The starting design is an 88-residue minibinder that rests a sheet of β-strands against the copper chaperone PCu(A)C from Oceanospirillaceae. Its third through sixth strands and a nearby loop meet the target with a mix of aromatic and charged side chains.

The target: MKKLLIACSLFTSASLFACEDLHIVDPYARAMPPGQPNSAAFMTLSNHGKTDVAIVSAQSSVSEVTELHTHTEVDGVMQMRQIAQIDIPAETDVHLEPGGLHVMLIGLKTTLTEGEEIDLTLNLSDGTEKQLSIPVRQVMPMRSAEHGHGHSHSHKHSH

The starting binder: SVEDLKKEIEELEVIEISDDKLVFKDKNGIISIFDSAYVKKDGTLYYHGYYKFDGEIYDVYISVDKNGVITIYIFDKDDNMVVDLKRN

Here is the predicted structure of the unmutated complex.
Amino acid sequence: MKKLLIACSLFTSASLFACEDLHIVDPYARAMPPGQPNSAAFMTLSNHGKTDVAIVSAQSSVSEVTELHTHTEVDGVMQMRQIAQIDIPAETDVHLEPGGLHVMLIGLKTTLTEGEEIDLTLNLSDGTEKQLSIPVRQVMPMRSAEHGHGHSHSHKHSH
Amino acid sequence: SVEDLKKEIEELEVIEISDDKLVFKDKNGIISIFDSAYVKKDGTLYYHGYYKFDGEIYDVYISVDKNGVITIYIFDKDDNMVVDLKRN
């Protein structure tokens, strides 16, 4: 009885996949106060490939709607604007960061609490997708003060 | 500084609160617009946008509850929450 497996087809590591050439670096979602229905996700999109790619949509099970956003300034008025896609040219990094490009999570079905992870799917222009589990991060301890201690504005009284 | 930003935010004139947008005006007449991002069933309105202050861009989250209390959270470029305040 032969028990030998055919193990010679391990050549899958040599393939050139657009999804494999796009690296997601330091992804996270912003922790928000309880009851806040909106947050955002941030990351660095590193395209190591020779082909331009784009994120054309995103979704998460924790939000009713997930959108791609940027900012604009028209005549000194700052506006956040939904955009159709985020382009990541070949051999470049694109930063999704506060005050810039980002993934907007709208209508949160749960509170985004530090130390938890959430799902985020990025749909790419080549028809593939990146499925992520990203951490929720709290970047300021002022949330503790909101629960029963002092206000943020404390010392200066004038004006 | 963060203290100057807080004073700036506290002094903004509310021009409009609607299902579409929240509009502020500063003392120099500069308009800031925050688009409606969500409406809760209890009538609380939620807005998101950004605010330029002292050459920096800040992410701003605002809610207006059914009693008209405005809550404002502001994040800097490093994603630190630098403003957490309420206005009546």

Every structure and binding outcome here is a computed prediction, with no affinity measurement behind it. Each candidate is built on the best design so far, the working design, and compared with it.

The first candidate is D79->V. This loop aspartate in the binder forms a salt bridge with the target's R30, hydrogen-bonds to its Y28, and lies against its P98 and V139. Predicted binding deteriorates sharply, and the change is dropped. The variant has no reliable pose to inspect, but valine can make neither polar bond, which probably explains the loss.

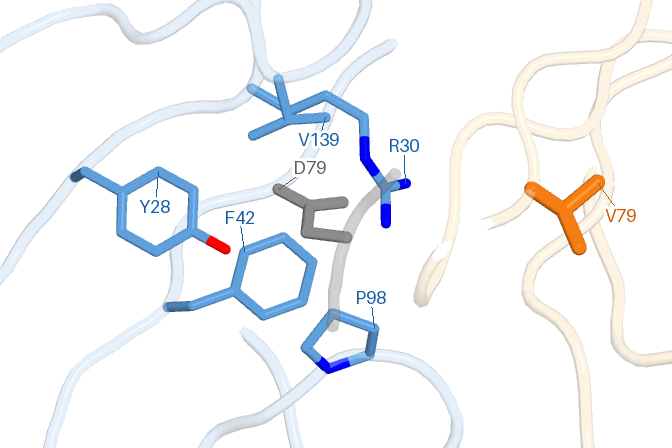
D79->V overlaid on the earlier pose near Y28, R30, P98 and V139, with the old side chain gray, the new one orange and target residues blue. These views use one predicted model apiece and draw its polar contacts as dashes; the discussion ignores those that don't recur across predictions.

Next is Y73->F, on the sixth strand, where the tyrosine rests on the target's P33. Computed binding is judged equivalent, so tyrosine stays. Phenylalanine still covers that proline and also meets the target's Q36, suggesting that the hydroxyl adds little.

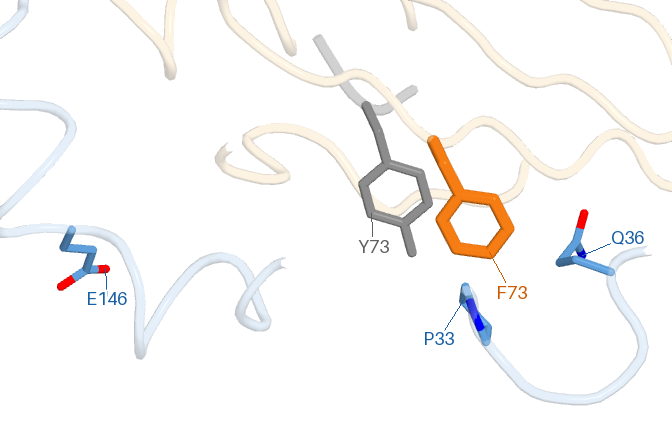
Y73->F beside the target's P33 and Q36.

K52->R replaces a fourth-strand lysine that pairs with the target's E73. In the model, this variant binds about as favorably as the working design, and it is not adopted. Arginine makes the same salt bridge, so either positive side chain seems to serve.

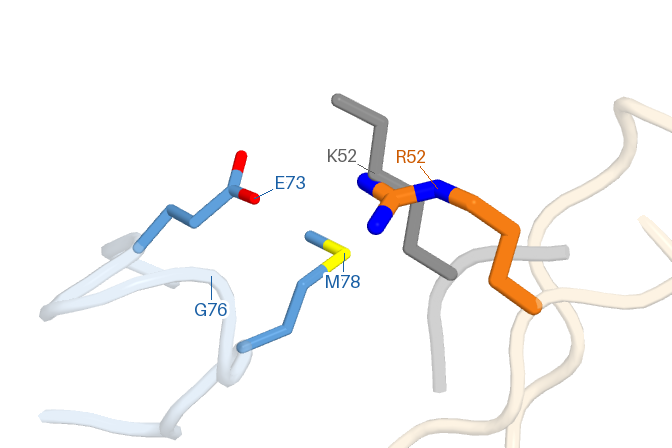
K52->R with the target's E73, G76 and M78.

I31->S swaps a third-strand isoleucine, which only grazes the target's V77, for a small polar residue. Predicted binding is essentially unchanged, and isoleucine remains. Serine grazes the same valine, and such a marginal contact probably counts for little.

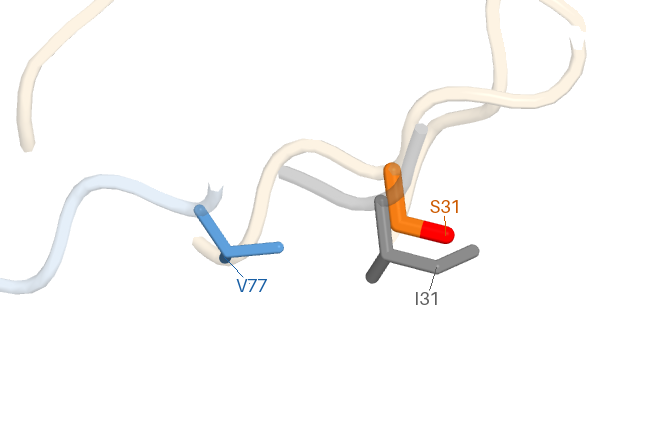
I31->S near the target's V77.

Y50->K alters a fourth-strand tyrosine that lies against the target's H71, M78, Q79 and M80. Computed binding is judged worse, and the change is discarded. No trustworthy pose emerges. A flexible, charged lysine is presumably a poor substitute for a broad ring beside two methionines.

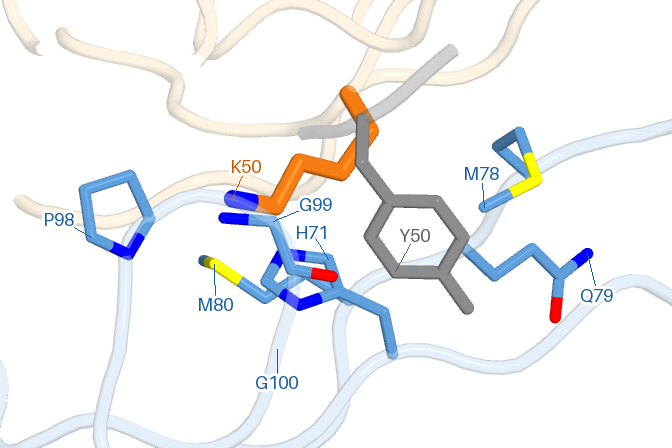
Y50->K with target residues including H71, M78, Q79 and M80.

A37->M lengthens a third-strand alanine that just brushes the target's N38 and I106. The variant is predicted to bind far more favorably, and it becomes the working design. Methionine reaches the target's H69, M80, M104 and I106, apparently filling a largely hydrophobic space that alanine leaves open. The binder's Y50 also gains hydrogen bonds to the target's H102 and G100 backbone. Those appeared with Y73->F too, without benefit, so the new packing is the likelier cause.

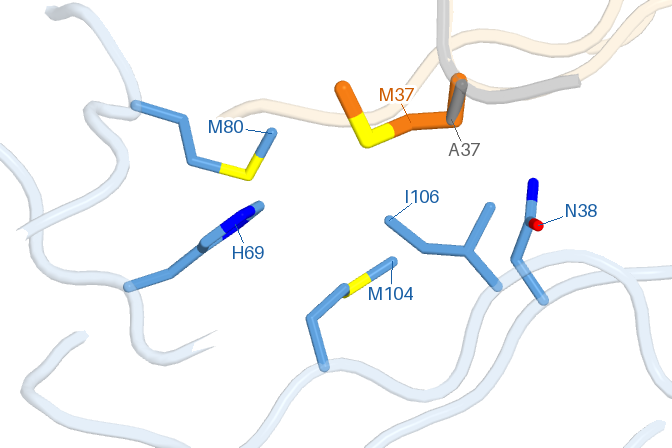
A37->M among the target's N38, H69, M80, M104 and I106.

I31->S returns, now alongside the binder's M37, with the isoleucine still at the fringe of the target's V77. Predicted binding holds level, and the change is again left out. Serine makes the same faint contact, reinforcing the impression that this position contributes little.

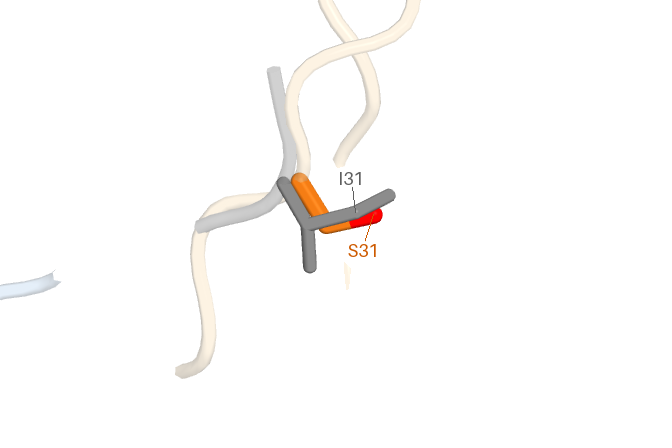
I31->S with the old binder overlaid on the new pose and no target residue near enough to draw.

D4->E lengthens an aspartate in the binder's first helix that has no lasting contact with the target. Computed binding comes out equivalent, so aspartate stays. Glutamate keeps the charge and is just as uninvolved in the interface.

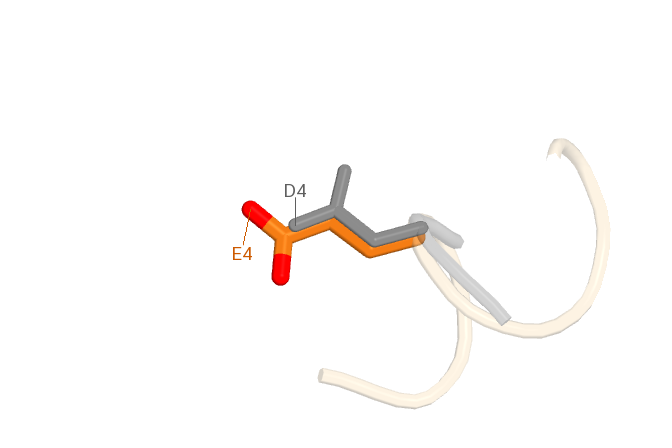
D4->E, with no target residue near enough to draw.

D26->N removes a negative charge from the second strand, at another position without a lasting target contact. This variant is modelled as binding more favorably, and it becomes the working design. Asparagine makes no regular contact either, so the interface does not explain the gain. An effect on overall charge or on the binder's own fold is possible, but that is conjecture.

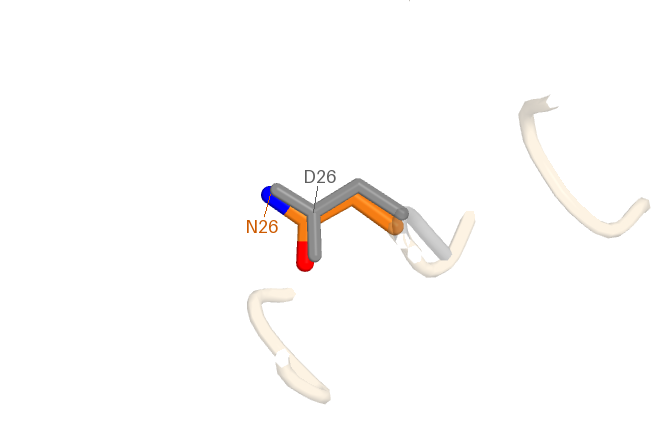
D26->N, with no target residue within drawing range.

Y46->S shrinks a fourth-strand tyrosine that leans on the target's Q36 and P37. Predicted binding deteriorates, and tyrosine is retained. Serine still touches the target's P37 and adds a hydrogen bond to its N38. Other contacts rearrange, however, and the binder's Y38 and Y50 lose hydrogen bonds to the target's E64 and H102, respectively. The new bond apparently cannot make up for the way tyrosine fits against this loop.

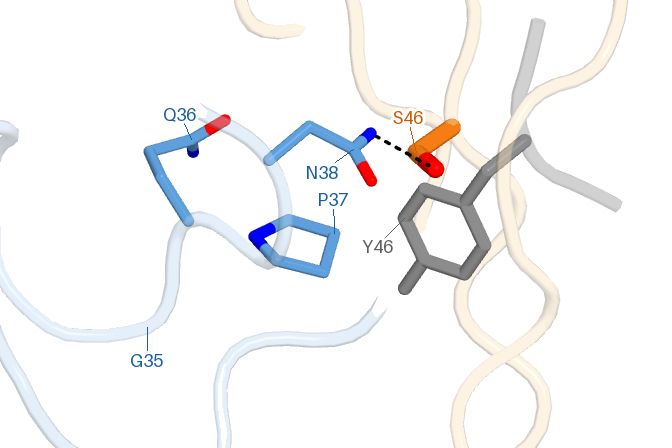
Y46->S beside the target's G35, Q36, P37 and N38.

Y61->T changes a fifth-strand tyrosine that hydrogen-bonds to the target's R30 and packs against its M32, N38 and M104. Computed binding is judged much worse, and the change is rejected. Threonine only skims the target's M32 and Q36, while the binder's F75 and M81 lose touch with the target's V139. The short side chain seems unable to span this site, though the change cannot separate the value of the ring from that of its hydrogen bond.

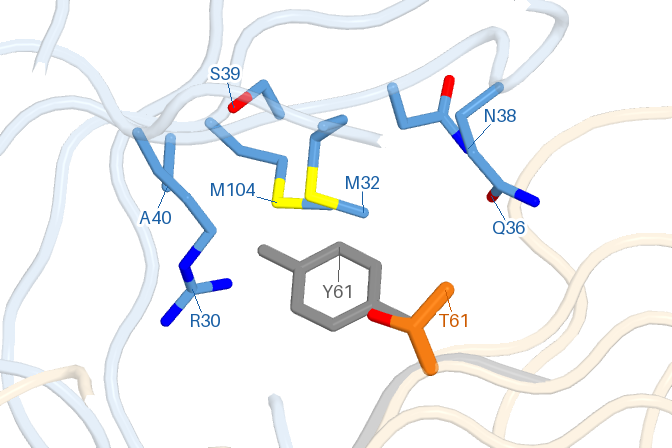
Y61->T with target residues including R30, M32, Q36, N38 and M104.

H48->A trims a fourth-strand histidine that sits against the target's M80, H102 and M104. In the model, the variant binds more favorably, and it takes over as the working design. Alanine keeps only the M80 contact, and a few neighboring contacts disappear. Meanwhile, the binder's I33 packs on the target's Q79, the binder's D35 hydrogen-bonds to that same glutamine, and the binder's D59 packs on the target's R30. Perhaps the histidine was crowded or awkwardly buried, and removing its ring lets the sheet settle differently.

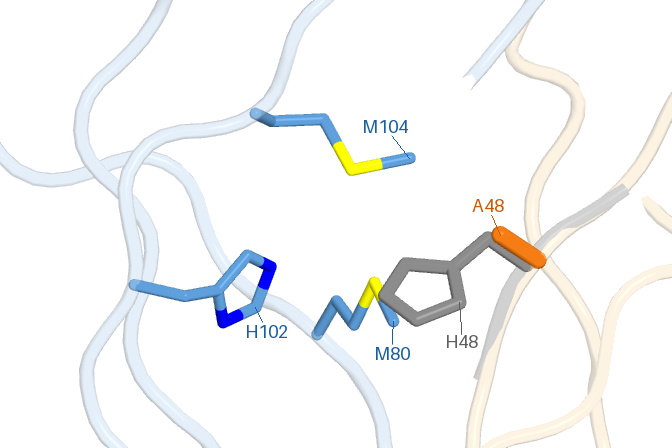
H48->A facing the target's M80, H102 and M104.

Y46->W puts a larger ring in place of the tyrosine, which now rests on the target's P37 alone. Predicted binding deteriorates steeply, so the change is set aside. Tryptophan touches both Q36 and P37 on the target, and these contacts offer no clear explanation. With serine also faring worse, the site may need something close to tyrosine's size and shape.

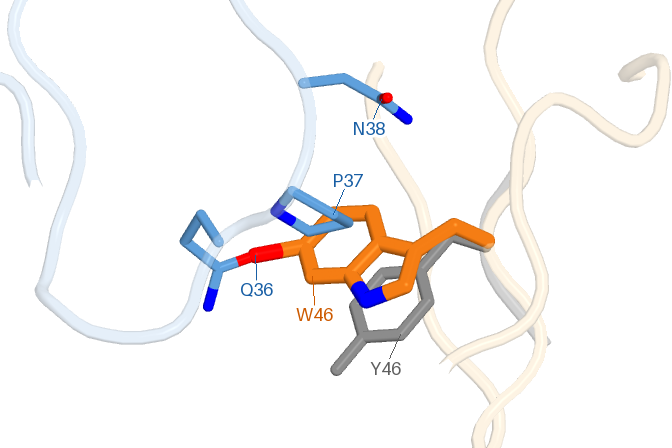
Y46->W near the target's Q36, P37 and N38, with the old binder overlaid on the new pose.

Y50->F removes the hydroxyl from a tyrosine that now contacts the target's H71, M78, Q79, M80 and G99 and hydrogen-bonds to its G100 backbone. Computed binding is judged about equal, and tyrosine stays. Phenylalanine keeps most of the packing, trading the target's Q79 for its H102, but cannot make the hydrogen bond. Together with the lysine result, this suggests that the ring matters more than the hydroxyl.

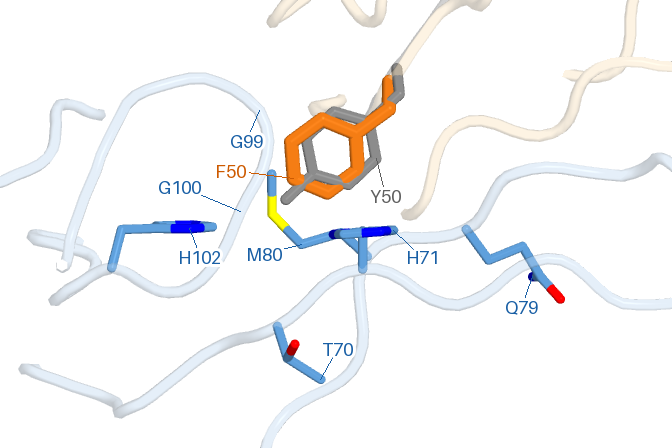
Y50->F with target residues including H71, M80, G99, G100 and H102.

F75->Q replaces a sixth-strand phenylalanine that lies against the target's R30 and M32. The variant is predicted to bind far less favorably, and it is not kept. Its pose is too uncertain to interpret. A plausible reason for the loss is that polar glutamine lacks the flat, hydrophobic face that suits a methionine and the long side chain of an arginine.

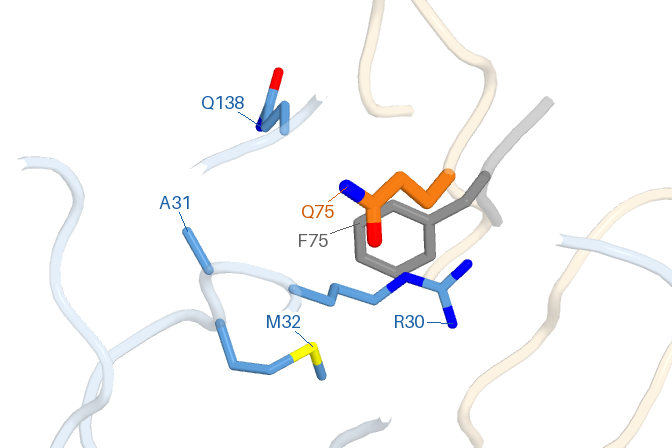
F75->Q overlaid on the earlier pose beside the target's R30, A31, M32 and Q138.

The best design overall carries A37->M, D26->N and H48->A. It is predicted to bind far better than the starting design, and its interface is modelled with confidence.

The final binder: SVEDLKKEIEELEVIEISDDKLVFKNKNGIISIFDSMYVKKDGTLYYAGYYKFDGEIYDVYISVDKNGVITIYIFDKDDNMVVDLKRN

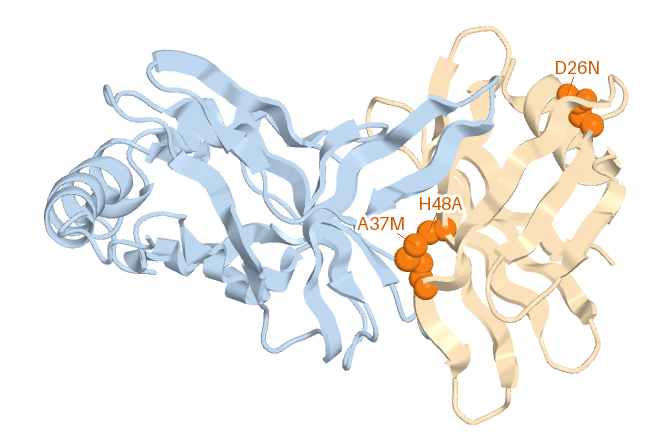
The final complex, with the target pale blue, the binder pale orange and side chains that differ from the start as orange spheres.

Around the target's R30 and M32, the predictions favor an acidic residue at binder position 79, tyrosine at 61 and phenylalanine at 75. Across the target surface formed by H69, H71, M78, M80 and M104, they favor methionine at binder position 37, an aromatic ring at 50 and little bulk at 48. Tyrosine is the best of the residues tried at 46, against the target's P37. Asparagine is preferred to aspartate at 26, for reasons the contacts leave open.

There is some freedom elsewhere in the binder: lysine or arginine at 52, tyrosine or phenylalanine at 50 and 73, isoleucine or serine at 31, and either acid at 4. The predictions argue against trading the charge at 79 for a hydrophobic group, replacing the rings at 50, 61 or 75 with charged or smaller polar side chains, and making 46 much smaller or larger.